# A nanobody against the Mytilus NTF2-related export protein

The target is the NTF2-related export protein from the mussel Mytilus, possibly one domain of it. The binder is a nanobody, and both chains are numbered sequentially as shown.

Target sequence: MTSSLSNTELSTKVDQAAEAGEQFSKLYYETTDKKRHLLQKLYLDSATVVWNGNAVKGLEEIIKFYDTIPTSEHNLDSLDCQPLTDQISGGQMTICVKTLGTVKYDKAKPKIFHQNFILTSVNNVWKIVSDSFRFQE

Starting nanobody: EVQLVESGGGLVQAGGSLRLSCAASGSISDFDGVGWYRQAPGKQRVVVASIDFIGSTNYSNSVKGRFTISRDNAKNTVYLQMNSLKPEDTAVYYCWLRGFYGEEYWGQGTQVTVSS

Backbone model:
Amino acid sequence: MTSSLSNTELSTKVDQAAEAGEQFSKLYYETTDKKRHLLQKLYLDSATVVWNGNAVKGLEEIIKFYDTIPTSEHNLDSLDCQPLTDQISGGQMTICVKTLGTVKYDKAKPKIFHQNFILTSVNNVWKIVSDSFRFQE
Amino acid sequence: EVQLVESGGGLVQAGGSLRLSCAASGSISDFDGVGWYRQAPGKQRVVVASIDFIGSTNYSNSVKGRFTISRDNAKNTVYLQMNSLKPEDTAVYYCWLRGFYGEEYWGQGTQVTVSS
Repeated sequence: MTSSLSNTELSTKVDQAAEAGEQFSKLYYETTDKKRHLLQKLYLDSATVVWNGNAVKGLEEIIKFYDTIPTSEHNLDSLDCQPLTDQISGGQMTICVKTLGTVKYDKAKPKIFHQNFILTSVNNVWKIVSDSFRFQE
Repeated sequence: EVQLVESGGGLVQAGGSLRLSCAASGSISDFDGVGWYRQAPGKQRVVVASIDFIGSTNYSNSVKGRFTISRDNAKNTVYLQMNSLKPEDTAVYYCWLRGFYGEEYWGQGTQVTVSS
């Protein structure tokens, strides 16, 4: 399946993944900063989060965890997005989105962060499967 | 709030073709999914075709090979090209959008009638 795509078809799929990743990232940080009560809608029930090394599993626990995080203001500096192979998704399209930026909590100084999402489609609905967040020293 | 306006329905003989259009009042690229559903008389509304936000298409088995869904993000329009129409394709066709938070938006529907 990999060797039959034309250069145009491959370029189109990469562009689609990049656009999707950009749209998702805008939505995610807007949700986190301004509509946090809707954040649960973006995660699979079985999703996992690792936040600065602290693992949280399952939607209920993820939402409880985010309720402990102060009101945030994220500014995204860069983004990389690429599709993942079918091995992870079991045949469903999966994309990886990596972000880098700064986040400010209340009146604290901004911190540099990076975050990695794995998104997959379940019944044609895209959700976060895995979310890894870390402050950069 | 997004508004959806369908057009292109009508009466057509079996074997004929129709092209449905759906104009959205907002950017369709901001949505998790776009597509078409149909409701035949006395039946439940069922999916016909959809496009997810990464561009993957999905079709019901009854229309595969005959119908083609497409979108034009610059015009905020979704299309359904319907070829080789059969009397069983007779239904009200609804344009549909799904937001990332699970919200759904529906058009008013356009009637497609296929005579034998």

The structures and the binding outcomes described here are all computed predictions, not measurements, and would need experiments to confirm them.

## Step 1: arginine in place of Gly55, alanine in place of Tyr101

This step paired two mutations, arginine in place of Gly55 in CDR2 and alanine in place of Tyr101 in CDR3. The modelled interface deteriorated greatly, so the starting design remained the parent. In the parent, Gly55 came only marginally close to the target's Gln16. Tyr101 was far busier: it lay against the target's Leu27, Thr31, Leu38, Lys41 and Leu42 and hydrogen-bonded to Thr31. The variant gave no trustworthy placement, so its contacts cannot be read. Alanine is probably too small to replace that tyrosine, though arginine may have contributed to the loss.

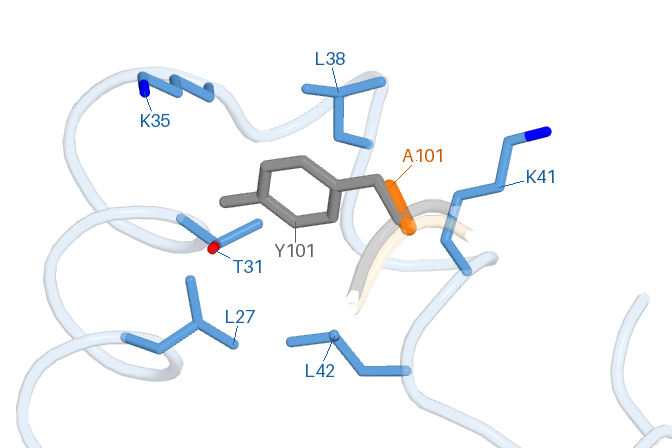
Alanine in place of Tyr101, laid onto the parent's pose, with the old side chain in gray, the new one in orange and the target's Leu27, Thr31, Lys35, Leu38, Lys41 and Leu42 in blue. These views use one predicted model apiece and draw its polar contacts as dashes; a bond that most other predictions lack is treated as absent in the text.

## Step 2: tyrosine in place of Asp32

Here tyrosine took the place of Asp32 in CDR1. The modelled interface deteriorated, and the parent was kept. Asp32 had rested against the target's Val125, on a strand. Tyr32 touched Val125 and also Leu27, but the nanobody as a whole settled in a different pose. The extra contact therefore did not amount to a better interface. Tyrosine's bulk may have forced the shift.

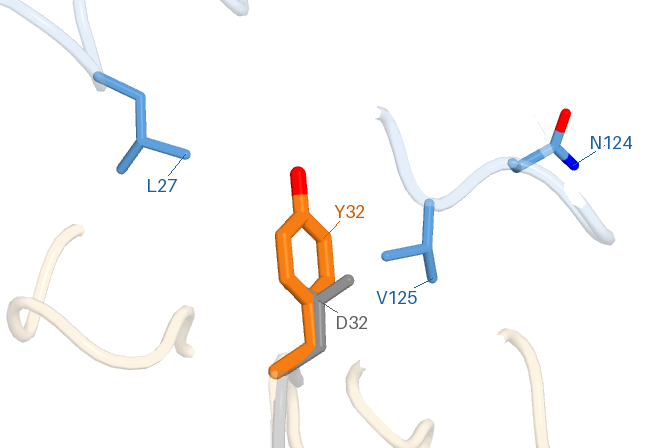
Tyrosine in place of Asp32, with the old binder laid onto the new pose, beside the target's Leu27, Asn124 and Val125.

## Step 3: leucine in place of Phe53, arginine in place of Phe100, histidine in place of Tyr101

Three mutations came together: leucine in place of Phe53 in CDR2, and arginine in place of Phe100 and histidine in place of Tyr101 in CDR3. The modelled interface became much worse, and the parent stood. Phe53 had covered the target's Ala20 and Trp126, Phe100 had touched Leu27, and Tyr101 had held its leucine-rich patch and Thr31. No dependable pose emerged for the variant. A charged arginine beside Leu27 looks unfavorable, but the three effects cannot be separated.

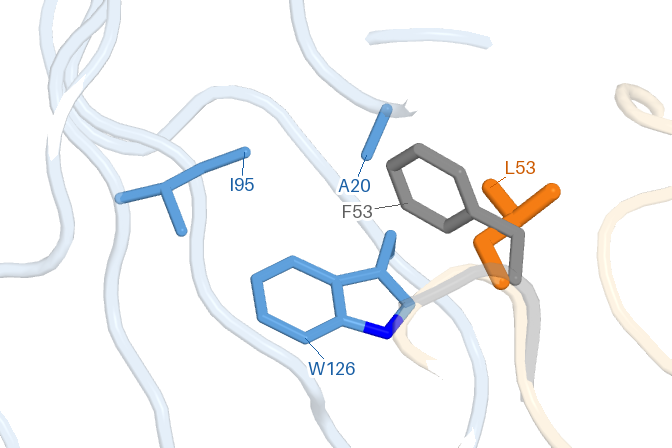
Leucine in place of Phe53, laid onto the parent's pose, near the target's Ala20, Ile95 and Trp126.

## Step 4: glutamine in place of Asp32

Position 32 changed again, this time to glutamine and with nothing else altered. The modelled interface improved greatly, and Gln32 was carried forward in a new parent. Like Asp32, Gln32 lay against the target's Val125, but its side chain also hydrogen-bonded to the backbone of Trp126. The longer, uncharged side chain probably suits this spot by combining both contacts. Losing the negative charge cannot be the whole explanation, since tyrosine lost it too.

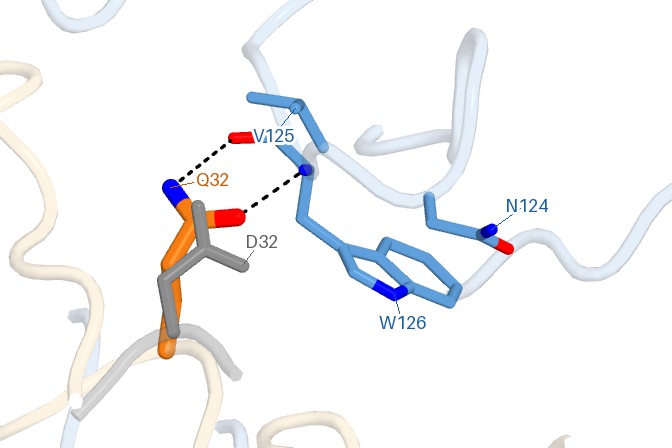
Glutamine in place of Asp32, with the target's Asn124, Val125 and Trp126.

## Step 5: threonine in place of Asp52, lysine in place of Phe100, aspartate in place of Tyr101

The next combination put threonine in place of Asp52 in CDR2, lysine in place of Phe100 and aspartate in place of Tyr101. The modelled interface deteriorated greatly, leaving the parent with Gln32 in place. In that parent, Asp52 touched the target's Trp126 and hydrogen-bonded to it, Phe100 lay against Gln23 and Leu27, and Tyr101 kept its broad contact with the helices. The variant had no reliable pose. Putting two charged side chains where aromatic ones had met leucines is a likely cause, although the threonine may also have done harm.

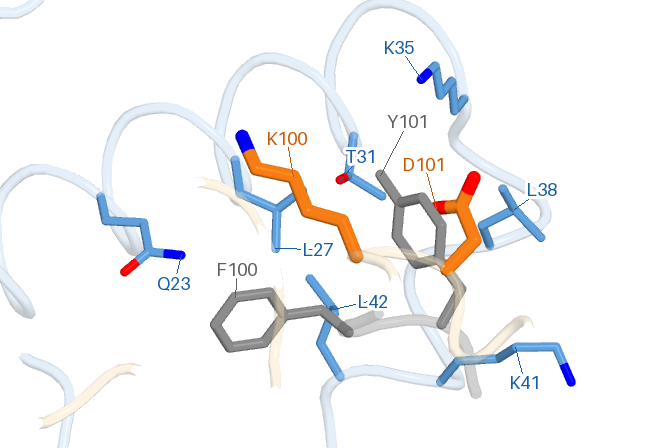
Aspartate in place of Tyr101 and lysine in place of Phe100, laid onto the parent's pose, facing the target's Gln23, Leu27, Thr31, Lys35, Leu38, Lys41 and Leu42.

## Step 6: asparagine in place of Ile54, valine in place of Tyr101

Asparagine replaced Ile54 in CDR2 while valine replaced Tyr101 in CDR3. This pair made the modelled interface far worse, and the parent did not change. Ile54 had been lodged among the target's Ala20, Met93, Ile95 and Trp126, a largely nonpolar setting. Tyr101 still provided its leucine contacts and the hydrogen bond to Thr31. Again, no pose could be trusted. Valine is greasy but smaller than tyrosine and cannot form a side-chain hydrogen bond, which may matter here; polar asparagine may also have hurt.

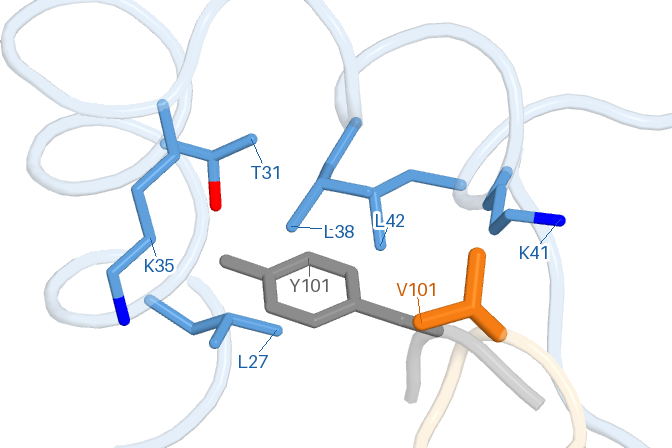
Valine in place of Tyr101, laid onto the parent's pose, with the target's Leu27, Thr31, Lys35, Leu38, Lys41 and Leu42.

## Step 7: asparagine in place of Ser29

This step tested asparagine in place of Ser29 in CDR1. The modelled interface was essentially unchanged, and the parent was retained. Residue 29 hydrogen-bonded to the target's Gln23 through its own backbone, both before and after. Because the side chain does not make that bond, swapping one small polar group for another would be expected to matter little.

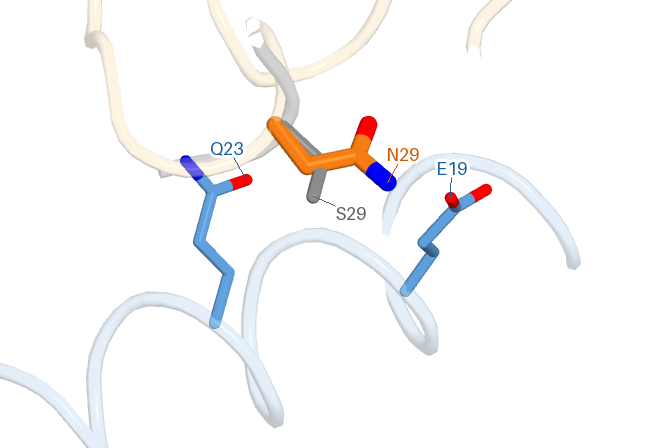
Asparagine in place of Ser29, near the target's Glu19 and Gln23.

## Step 8: alanine in place of Gly55, tyrosine in place of Phe100

Alanine in place of Gly55 was joined by tyrosine in place of Phe100. The modelled interface deteriorated greatly, and the parent held. The change at position 55 merely traded a marginal approach to the target's Gln16 for one to Glu19. Tyr100 still lay against Leu27 and now hydrogen-bonded to Gln23, which Phe100 had only touched. On paper these contacts look adequate, so they do not explain the size of the loss.

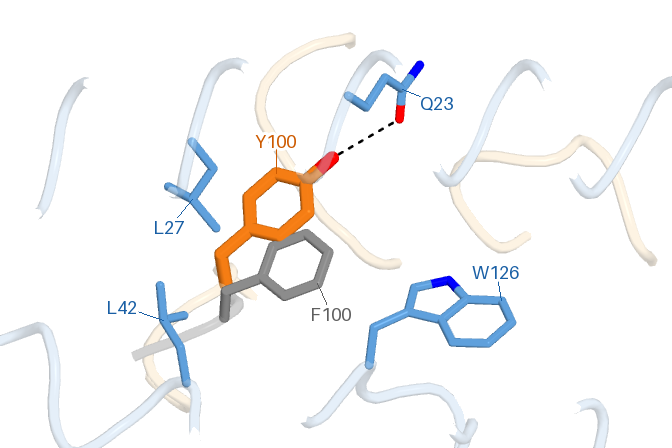
Tyrosine in place of Phe100, with the target's Gln23, Leu27, Leu42 and Trp126.

## Step 9: tyrosine in place of Phe53, methionine in place of Ile54

Two neighbors in CDR2 changed at once, with tyrosine in place of Phe53 and methionine in place of Ile54. The modelled interface was much poorer for it, and the parent remained. Phe53 had met the target's Ala20, Gln23, Ile95 and Trp126, while Ile54 had met Ala20, Met93, Ile95 and Trp126. The variant's placement was too uncertain to show what replaced them. Tyrosine's added polar group may be unwelcome in this mostly nonpolar area, but the methionine could equally be at fault.

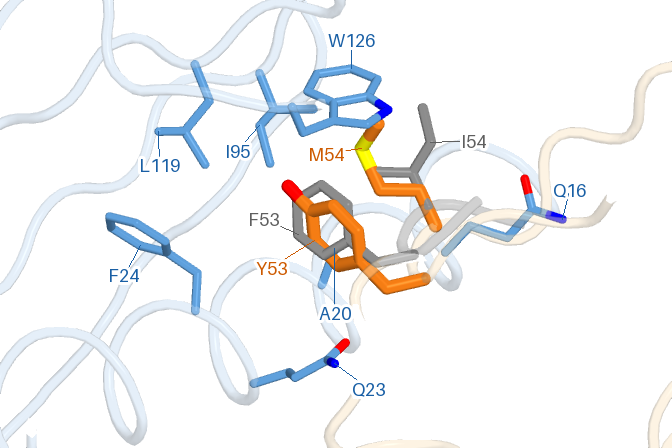
Tyrosine in place of Phe53 and methionine in place of Ile54, laid onto the parent's pose, around the target's Gln16, Ala20, Gln23, Phe24, Ile95, Leu119 and Trp126.

## Step 10: leucine in place of Gln32, threonine in place of Asp52, phenylalanine in place of Ile54

This set put leucine in place of Gln32, threonine in place of Asp52 and phenylalanine in place of Ile54. The modelled interface again deteriorated greatly, and the parent was unchanged. Gln32 had contributed its hydrogen bond to the backbone of the target's Trp126, Asp52 had bonded to the same residue, and Ile54 had sat in its nonpolar setting. Leucine has no polar side chain to offer in place of glutamine. With no dependable pose, lost polar contacts are a plausible reason, but which mutation cost most is unknown.

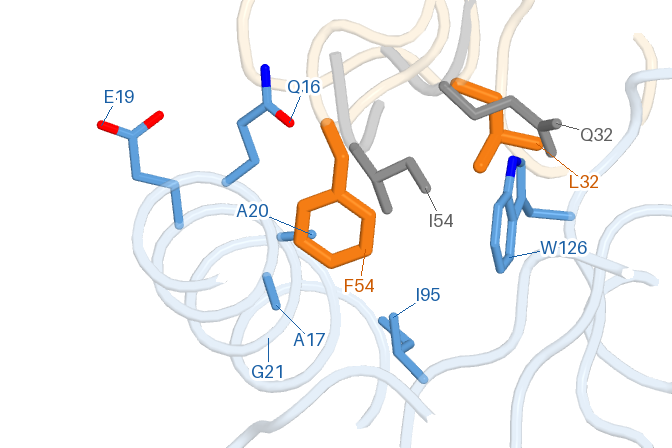
Phenylalanine in place of Ile54 and leucine in place of Gln32, laid onto the parent's pose, with the target's Gln16, Ala17, Glu19, Ala20, Gly21, Ile95 and Trp126.

## Step 11: alanine in place of Gly33, leucine in place of Asn58

Alanine in place of Gly33 in CDR1 was combined with leucine in place of Asn58 in CDR2. The modelled interface improved, and both mutations joined Gln32 in the new parent. Gly33 had made no steady contact, and Ala33 only grazed the target's Asn124. Leu58, by contrast, lay against Asn123 and Asn124, where Asn58 had barely reached. Elsewhere, the binder's Ser50 gained a hydrogen bond to Asn124, while Phe53 and Ile54 lost touch with Ile95. The added nonpolar surface may have helped, but the pair was not tested apart.

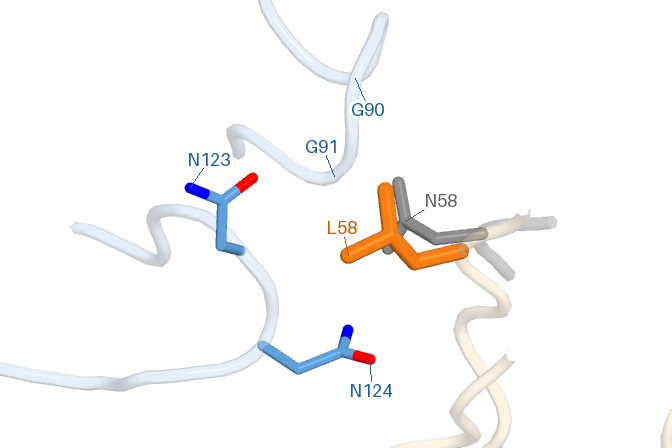
Leucine in place of Asn58, with the target's Gly90, Gly91, Asn123 and Asn124.

## Step 12: threonine in place of Ile51, valine in place of Ile54, isoleucine in place of Ser56

Three CDR2 positions changed: threonine in place of Ile51, valine in place of Ile54 and isoleucine in place of Ser56. The modelled interface improved once more, and all three mutations were carried forward. Thr51 grazed the target's Asn124 just as Ile51 had. Val54 gave up Trp126 but kept Gln16, Glu19 and Ala20, adding a hydrogen bond from its backbone to Gln16. Ile56 turned a marginal contact into packing against Gly91 and Met93, with a backbone hydrogen bond to Asn124. Greasy Ile56 beside Met93 is a plausible source of the gain, though the trio cannot be divided.

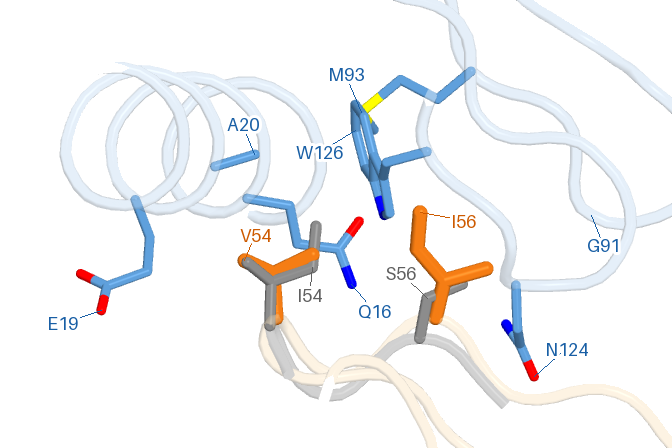
Valine in place of Ile54 and isoleucine in place of Ser56, near the target's Gln16, Glu19, Ala20, Gly91, Met93, Asn124 and Trp126.

## Step 13: asparagine in place of Asp52, proline in place of Leu58

Asparagine in place of Asp52 was tried with proline in place of Leu58. The modelled interface deteriorated greatly, so the parent stayed. Asp52 had touched the target's Asn124 and hydrogen-bonded to Trp126; Asn52 kept the first contact but moved its hydrogen bond to Asn124. Pro58 held on to Asn124 alone, losing Gly91 and Asn123. The smaller nonpolar surface of proline and the lost bond to Trp126 may both have counted.

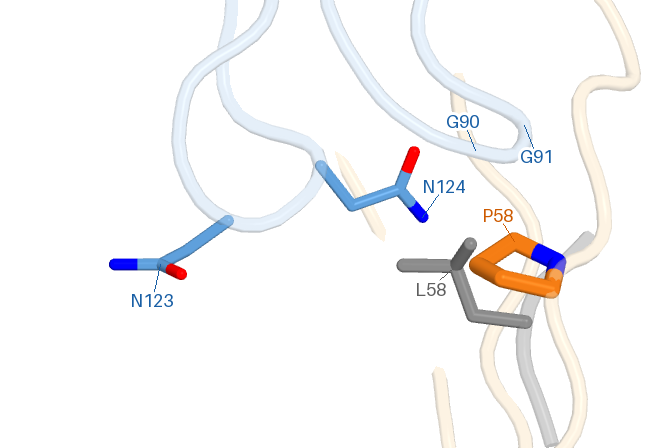
Proline in place of Leu58, with the target's Gly90, Gly91, Asn123 and Asn124.

## Step 14: isoleucine in place of Phe100

Isoleucine alone replaced Phe100. The modelled interface deteriorated, and the parent was kept. Ile100 still met the target's Leu27, as Phe100 had, but the binder's Gln32 lost its contact with Val125. Isoleucine is nonpolar yet lacks the flat aromatic ring, which may be part of what this position needs.

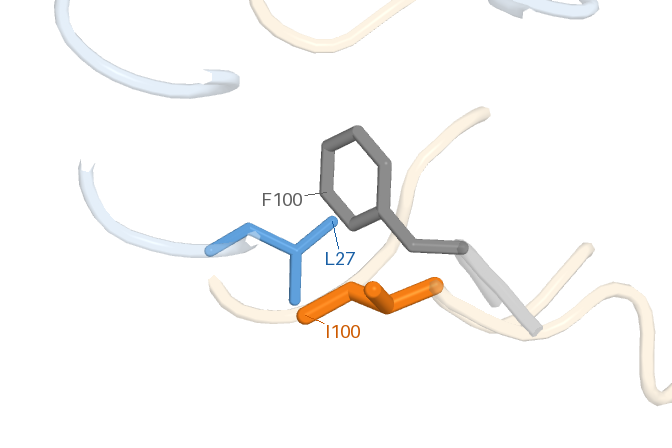
Isoleucine in place of Phe100, beside the target's Leu27.

## Step 15: glutamate in place of Asp52

Glutamate replaced Asp52, preserving the negative charge. The modelled interface deteriorated all the same, and Asp52 stayed in the parent. Glu52 still touched the target's Asn124 and hydrogen-bonded to Trp126. The losses were nearby, where Ala33 no longer met Asn124 and Leu58 no longer met Gly91. The longer side chain may have disturbed those neighbors.

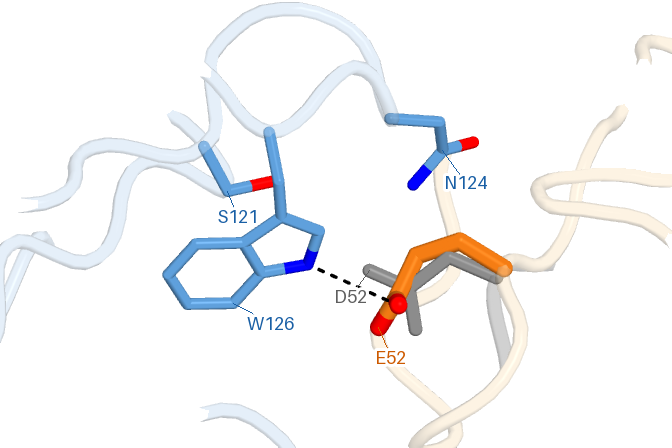
Glutamate in place of Asp52, with the target's Ser121, Asn124 and Trp126.

## Step 16: isoleucine in place of Phe53

Isoleucine was substituted for Phe53 on its own. The modelled interface deteriorated, with no change of parent. Ile53 touched the same target residues as Phe53: Ala20, Gln23 and Trp126. Gln32 even gained Asn124 and Phe100 gained the target's Phe24, while Leu58 lost Gly91. The contact pattern hardly accounts for the decline; losing an aromatic ring next to Trp126 is one possible reason.

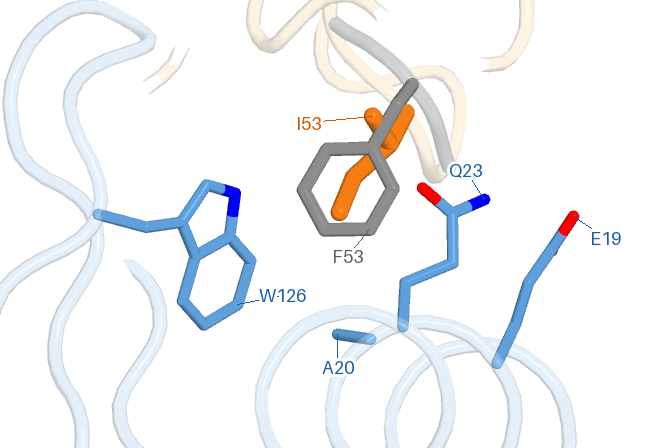
Isoleucine in place of Phe53, with the target's Glu19, Ala20, Gln23 and Trp126.

## Step 17: tyrosine in place of Ser50, tryptophan in place of Asp52, tyrosine in place of Leu58

Three larger aromatic residues entered CDR2: tyrosine for Ser50, tryptophan for Asp52 and tyrosine for Leu58. The modelled interface deteriorated greatly, and the parent was retained. Tyr50 kept the bond to the target's Asn124 and added one to the backbone of Gly90. Trp52 spread over Gly91, Ser121, Asn124 and Trp126 but lost the hydrogen bond to Trp126, and Tyr58 touched only Gly90. Meanwhile Gln32 lost Val125, Ala33 lost Asn124 and Phe53 lost Ala20. So much added bulk probably displaced contacts that had worked together.

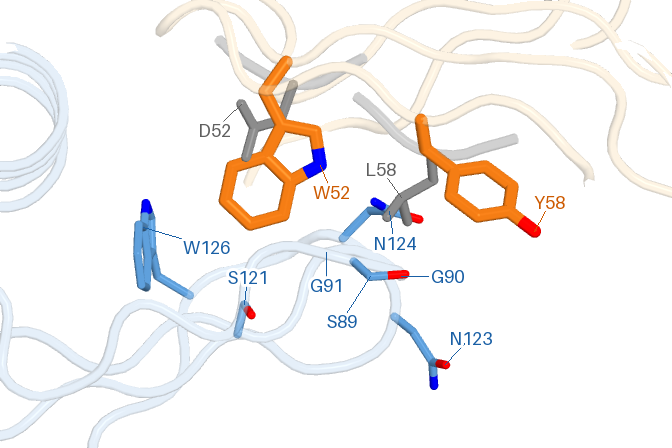
Tryptophan in place of Asp52 and tyrosine in place of Leu58, around the target's Ser89, Gly90, Gly91, Ser121, Asn123, Asn124 and Trp126.

## The best design

The parent from step 12 was the best overall, with a modelled interface greatly improved over the start. It carries Gln32, Ala33, Thr51, Val54, Ile56 and Leu58.

Final nanobody: EVQLVESGGGLVQAGGSLRLSCAASGSISDFQAVGWYRQAPGKQRVVVASTDFVGITLYSNSVKGRFTISRDNAKNTVYLQMNSLKPEDTAVYYCWLRGFYGEEYWGQGTQVTVSS

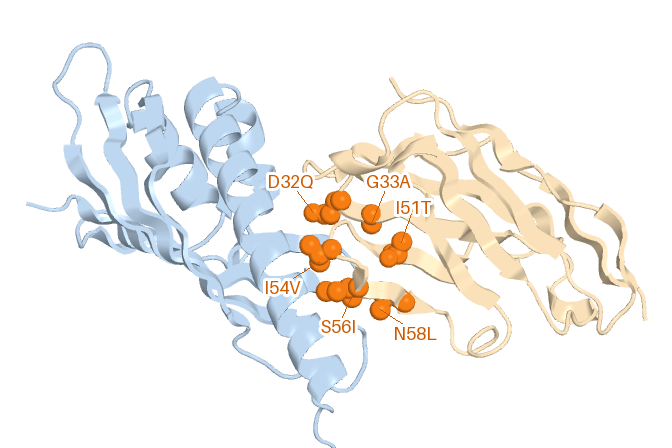
The whole final complex, with the target in pale blue, the binder in pale orange and the side chains that differ from the start as orange spheres.

## What this target wants from a binder

The predictions favor a large aromatic anchor at binder position 101. Tyr101 spans the target's Leu27, Leu38 and Leu42 and bonds to Thr31. Alanine, histidine, aspartate and valine all fared much worse there, though always alongside other mutations. Phenylalanine remains the favored choice at 100 and 53. Isoleucine alone was worse at either position, and every other replacement tried there fell much further, but only in combinations.

Position 32 favors glutamine, the clearest single improvement. Its hydrogen bond to Trp126 is absent from the final model, however, so that bond may not be the lasting reason. Position 52 favors aspartate, whose size seems to matter as well as its charge, since glutamate alone was worse.

Along the target's Gly91, Met93, Asn123 and Asn124, the predictions favor moderate nonpolar side chains, Leu58 and Ile56, with small Ala33 nearby. Val54 suits the neighboring stretch of Gln16, Glu19 and Ala20. These arrived in groups, so their separate worth is unknown. Ser50, which bonds to Asn124, is best left small until a larger residue is tested alone.

What the predictions advise against is charge facing the leucine patch, and crowding CDR2 with several bulky aromatics at once. One question is still open: the binder's Arg98 sits close to the target's Lys127, a pairing of like charges that no step examined.